Designing a minibinder against a bacterial acyl-CoA-binding protein

The target was an acyl-CoA-binding protein from a Deltaproteobacteria bacterium, a member of a family of small helical proteins that carry fatty acyl-CoA esters. Its sequence was: MVLNDDFKSAAERVTQLPKRPPNDILLQLYALFKQSTVGDVTGDRPGFADFEGRAKFDAWNKLQGKSADEAKQEYISLVEKLEQDAAG

The site spanned parts of the target's helices and neighbouring loops. The starting design was a 72-residue minibinder: NDRPPPEMSPKDRREARRLIRELKRLARPNLKPVVYDYMLRQVKIATVDELKQMIAYNRVKFARLAAEAAAQ

The site combined nonpolar target residues, including Leu27, Phe48, Phe51 and Ala55, with charged ones such as Arg20, Asp50, Glu52 and Asp58. The binder met it mainly with its second and third helices. All structures and binding outcomes here were computed, and none was tested by experiment. Each mutant was made from the working design, meaning the best design up to that point, and was compared with it.

The first mutant, K11E, left computed binding about where it had been. Position 11 lay in the binder's first helix, and neither lysine nor glutamate made lasting contact with the target from there. Even a charge reversal can matter little away from the interface. The working design kept Lys11.

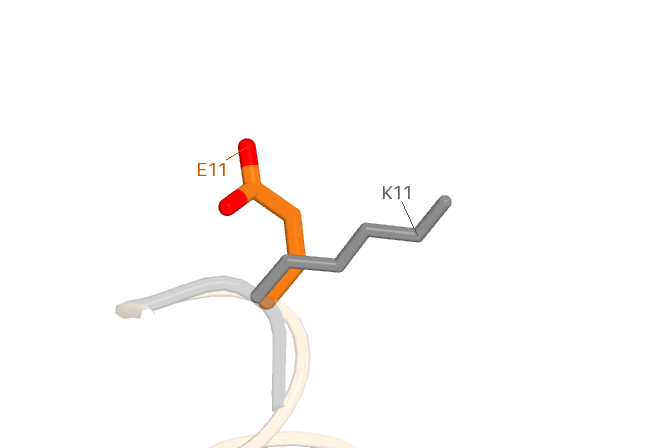
K11E, with the old binder laid onto the new pose, the old side chain in gray and the new one in orange; target residues, blue in close-ups, are too distant to appear here. Here and below, any dashes link polar atoms that lie close in one sampled model; the text follows the consensus of the predictions, so the two can differ.

M54F, in the binder's third helix, was predicted to destabilize the complex severely. Met54 had rested against target Phe48, Ala49 and Phe51, whereas the mutant could not be placed reliably on the target. Methionine is flexible and can mould itself to neighbouring rings, so a plausible reading is that the broad, rigid phenylalanine did not fit the same space. Met54 stayed.

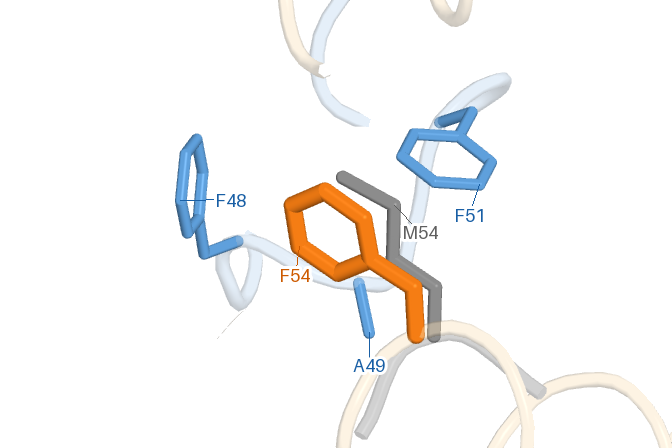
M54F, shown with target Phe48, Ala49 and Phe51.

Y38K gave a far poorer predicted binder and was discarded. Tyr38, in the binder's second helix, had lain against target Phe51, Arg54 and Ala55 and formed a hydrogen bond to Asp58. With lysine, no trustworthy binding arrangement emerged. Lysine could in principle pair with an aspartate, but its thin, charged chain was probably no substitute for the flat surface of a ring.

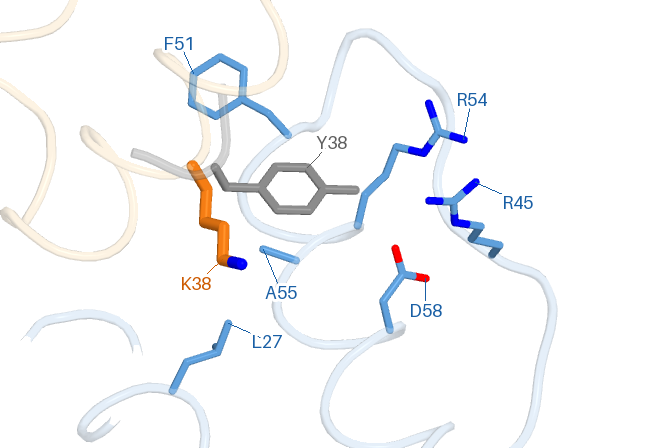
Y38K, shown with target Leu27, Arg45, Phe51, Arg54, Ala55 and Asp58.

L31M, in the loop before the binder's second helix, was expected to enhance affinity. Leu31 had only grazed target Phe51, while Met31 settled against it, and binder Gln42 also gained contact with that residue. Methionine is longer than leucine and unbranched, which probably let it reach the ring while keeping the contact nonpolar. This mutant became the working design.

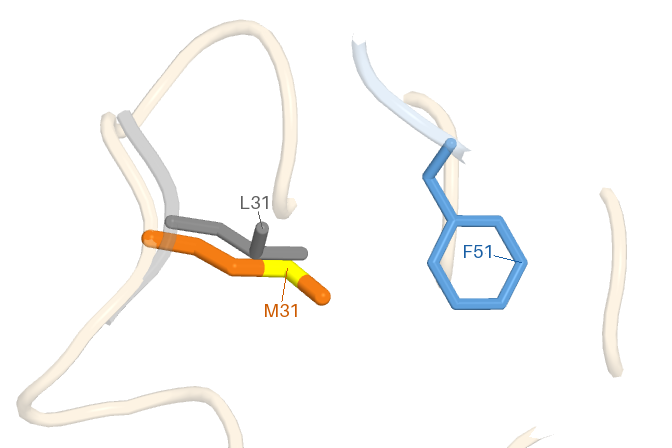
L31M, shown with target Phe51.

With P33Y, computed binding went down sharply. Pro33 sat at the start of the binder's second helix, against target Arg20, and the tyrosine mutant had no dependable pose to inspect. Proline restricts the backbone and often suits the first turn of a helix, so the change may have cost local shape as well as a contact. It was not kept.

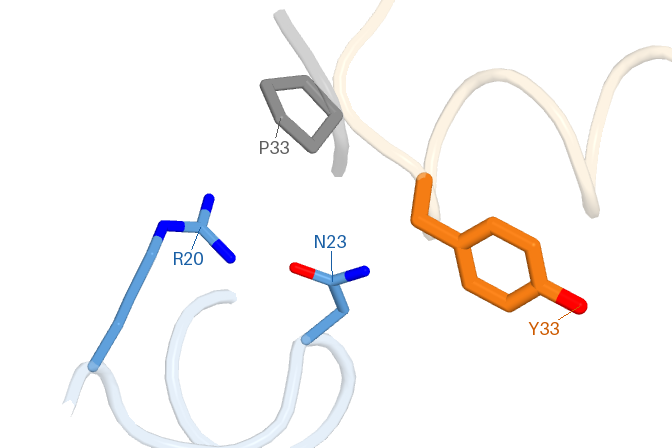
P33Y, shown with target Arg20 and Asn23.

P33F was also expected to hurt binding greatly. The contact between binder Pro33 and target Arg20 again gave way to an uncertain placement of the binder. Because phenylalanine lacks tyrosine's hydroxyl, that group alone could not explain the previous result, leaving ring bulk or the loss of proline as likelier causes. Pro33 remained.

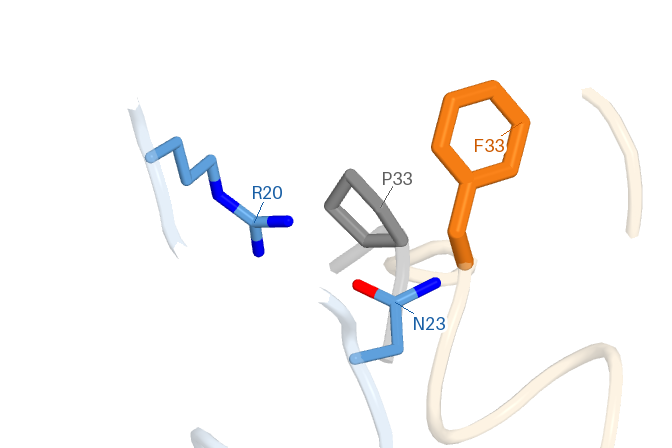
P33F, shown with target Arg20 and Asn23.

D37G, in the binder's second helix, was expected to reduce affinity and was set aside. Asp37 had made only glancing contact with target Asn23, and glycine made none that persisted. Glycine tends to loosen helices, though the loss of a small polar group near Asn23 could also have mattered.

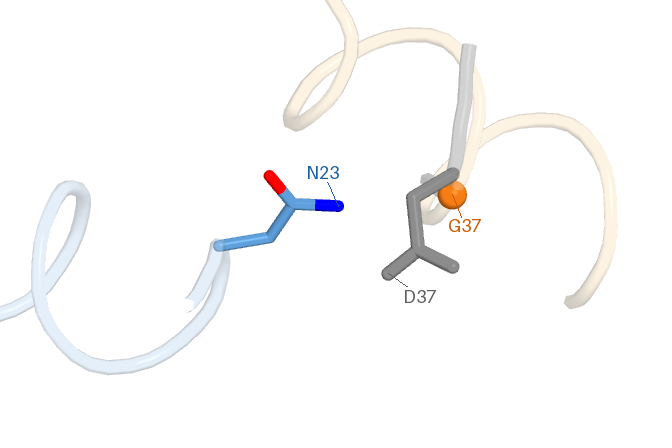
D37G, shown with target Asn23.

D37E likewise made a poorer predicted binder, so Asp37 stayed. Glutamate preserved the charge but lost the light touch on target Asn23. Elsewhere, binder Tyr38 gained a hydrogen bond to target Arg45, while binder Lys61 lost its salt bridge to target Asp50. Since glutamate suits helices well, neither negative charge nor helix stability seemed sufficient at this position.

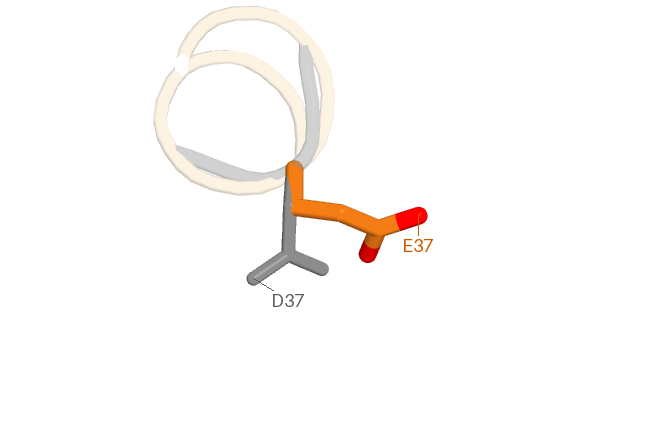
D37E, with the old binder laid onto the new pose and no target residue near enough to draw.

Computed binding fell with Y38F. The binder's new ring still met target Phe51, Arg54 and Ala55, but without a hydroxyl it could not form the hydrogen bond to Asp58. A potentially repulsive approach between binder Lys32 and target Lys56 also disappeared, without rescuing the result. The penalty was smaller than with lysine, suggesting that both ring and hydroxyl contributed. Tyr38 was retained.

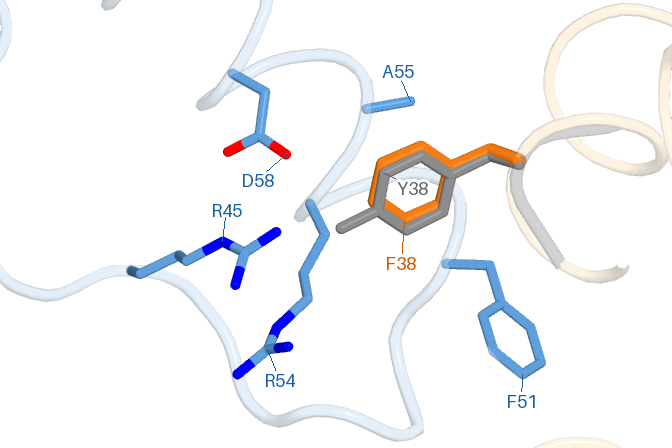
Y38F, with the old binder laid onto the new pose, beside target Arg45, Phe51, Arg54, Ala55 and Asp58.

D37Y was predicted to destabilize the complex and was dropped. Binder Tyr37 found no regular partner to replace aspartate's slight contact with target Asn23. Binder Tyr38 gained a hydrogen bond to target Arg45, and binder Lys32 no longer lay near target Lys56, but these seemingly favorable shifts did not explain the outcome. Glycine, glutamate and tyrosine had all lost touch with Asn23, hinting that aspartate's particular length and polarity suited the spot.

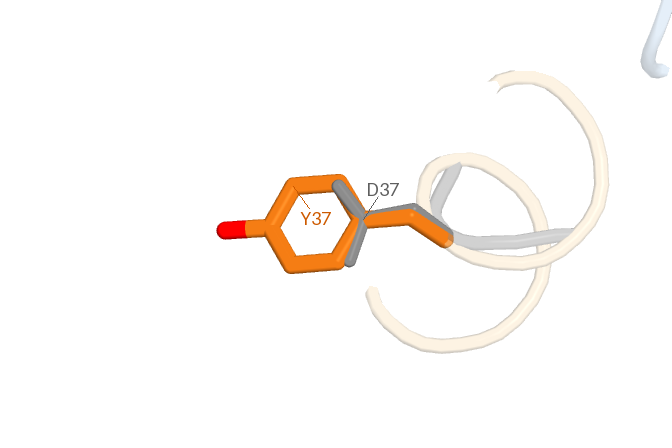
D37Y, with the old binder laid onto the new pose and no target residue within drawing range.

P33H produced a much poorer predicted binder. Histidine merely brushed target Asn23 and did not reproduce proline's contact with target Arg20. Being smaller and more polar than the earlier replacements was evidently not enough, and the binder kept Pro33. All three substitutes were aromatic, however, so they could not distinguish a need for proline's backbone from a need for a compact side chain.

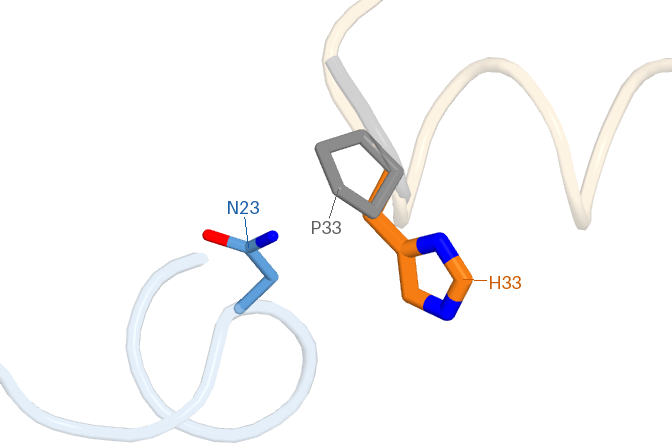
P33H, with the old binder laid onto the new pose, beside target Asn23.

With V34E, near the start of the binder's second helix, computed binding went up. Val34 had lain against target Asn23 and Leu27. Glutamate kept those contacts, reached target Leu26 and formed a salt bridge with Arg20, while binder Tyr38 gained a hydrogen bond to target Arg45. The carbon stem of glutamate probably took over valine's packing role as its charged tip met the arginine. Glu34 joined Met31 in the working design.

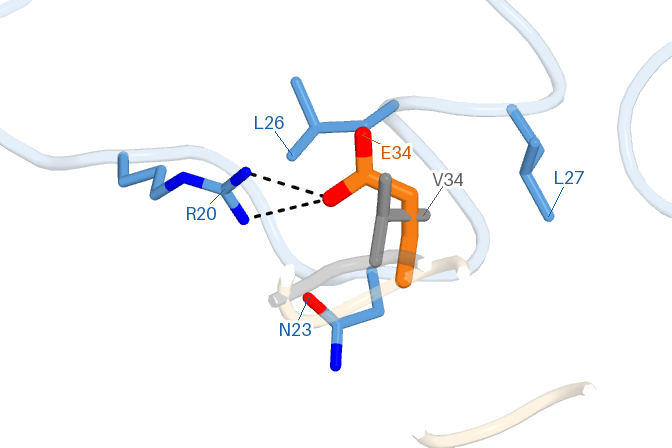
V34E, shown with target Arg20, Asn23, Leu26 and Leu27.

K32Q, in the binder loop beside Met31, was expected to hurt binding. Lys32 had formed a salt bridge with target Glu52 while sitting near the positive charge of target Lys56. Neutral glutamine removed both attraction and repulsion, and only skimmed target Arg20 and Glu52, although binder Asp37 gained firmer contact with target Asn23. The salt bridge was apparently worth more here than the repulsion cost, and Lys32 stayed.

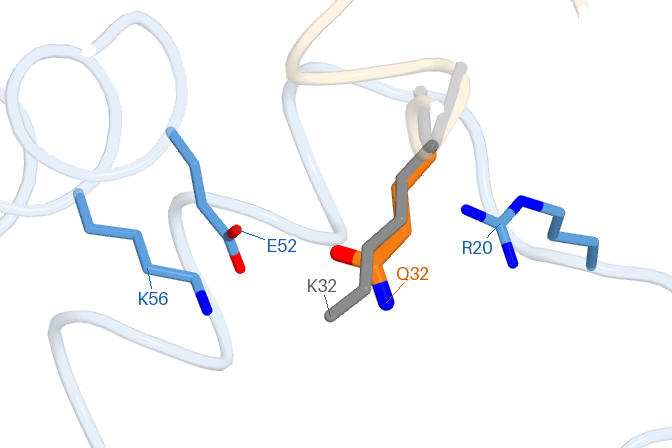
K32Q, shown with target Arg20, Glu52 and Lys56.

V35Y, in the binder's second helix, was predicted to stabilize the complex. Valine had contacted target Phe51 and Glu52, whereas tyrosine lay across Glu52, Ala55 and Lys56. Its ring probably covered more surface, since alanine and the carbon stems of charged residues both offer nonpolar packing. Binder Lys32 lost its salt bridge to target Glu52 along with its proximity to Lys56, so that bridge appeared dispensable once tyrosine occupied this patch. Tyr35 was carried forward with Met31 and Glu34.

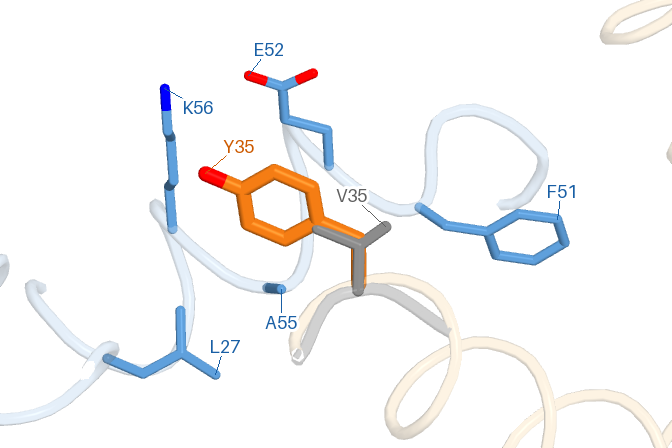
V35Y, shown with target Leu27, Phe51, Glu52, Ala55 and Lys56.

Q53E made no appreciable difference to predicted affinity. From the binder's third helix, both glutamine and glutamate leaned on target Phe48. The two have nearly the same shape, which suggested that this contact depended little on charge. The working design kept Gln53.

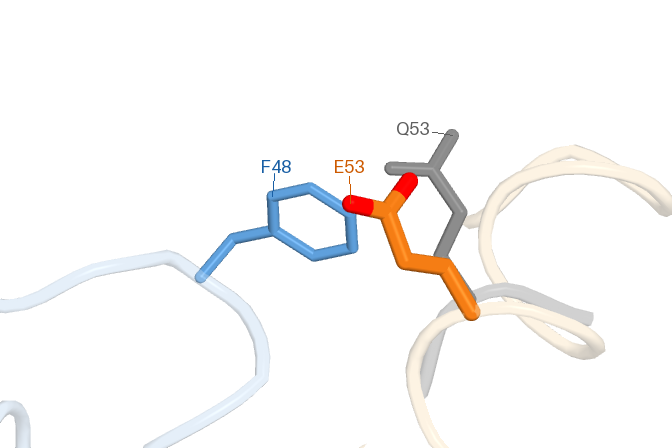
Q53E, shown with target Phe48.

I45V was expected to neither help nor hurt, and it was not adopted. Neither side chain engaged the target consistently from this position in the binder's second helix. Trimming one carbon from a branched nonpolar residue presumably left the binding surface undisturbed.

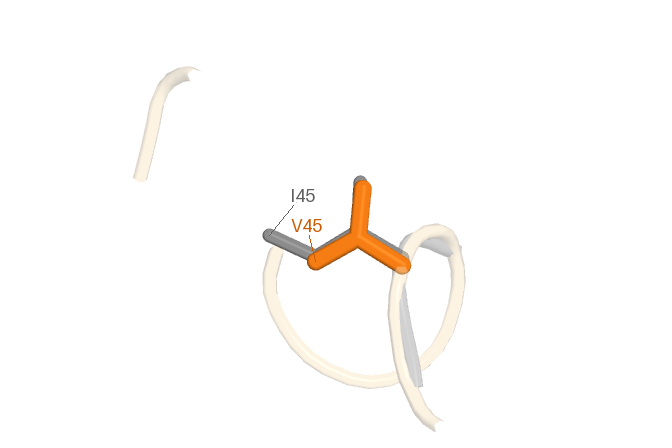
I45V, with no target residue close enough to be shown.

Computed binding held about steady with P6E, in the loop near the binder's amino terminus. Neither proline nor glutamate had a persistent target partner there. Binder Tyr35 picked up a contact with target Leu27, but no clear benefit followed, and Pro6 stayed. Unlike binder Pro33, this proline lay outside the interface, which may explain its tolerance.

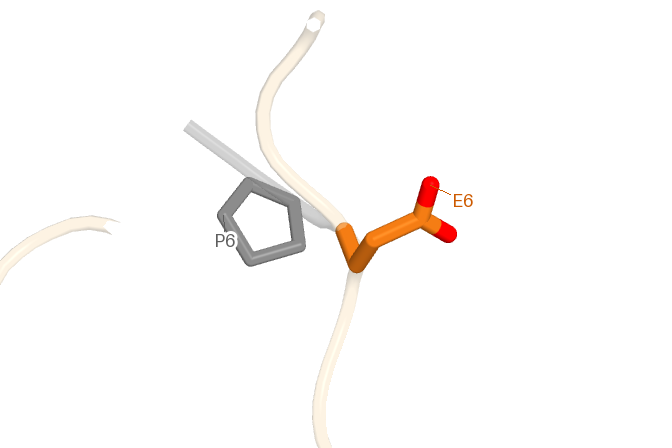
P6E, with no target residue near enough to appear.

The best design overall combined L31M, V34E and V35Y. It was a far better predicted binder than the starting design, and its interface was modelled with confidence. Its sequence was: NDRPPPEMSPKDRREARRLIRELKRLARPNMKPEYYDYMLRQVKIATVDELKQMIAYNRVKFARLAAEAAAQ

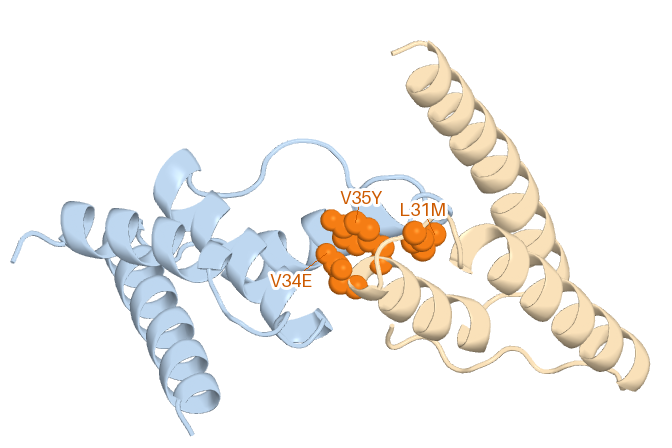
The whole final complex, with the target in pale blue, the binder in pale orange and the side chains that differ from the start as orange spheres.

Taken together, the predictions favored a binder that surrounded target Phe51 and covered nearby Phe48. In the final model, binder Leu23, Met31, Tyr38, Met39, Gln42, Met54 and Asn58 gathered around Phe51, while binder Glu50, Gln53 and Met54 met Phe48. Flexible methionine was preferred to leucine at binder position 31 and to phenylalanine at 54. Tyrosine suited position 35, where it spanned target Glu52, Ala55 and Lys56, and position 38, where it combined ring packing with hydrogen bonds to target Arg45 and Asp58.

Around that core, the predictions favored polar groups of the appropriate reach: glutamate at binder position 34 for target Arg20, and aspartate at 37, which formed a hydrogen bond to target Asn23 in the final model. Binder Tyr57, Asn58 and Lys61 held the target loop at Ala49 and Asp50, though no alternatives were tried there. The changes they disfavored were an aromatic ring in place of binder Pro33 or Met54, loss of the ring or hydroxyl of Tyr38, replacement of Asp37, and glutamine at 32 while lysine there still paired with target Glu52. Changes at binder positions outside the interface brought no predicted gain.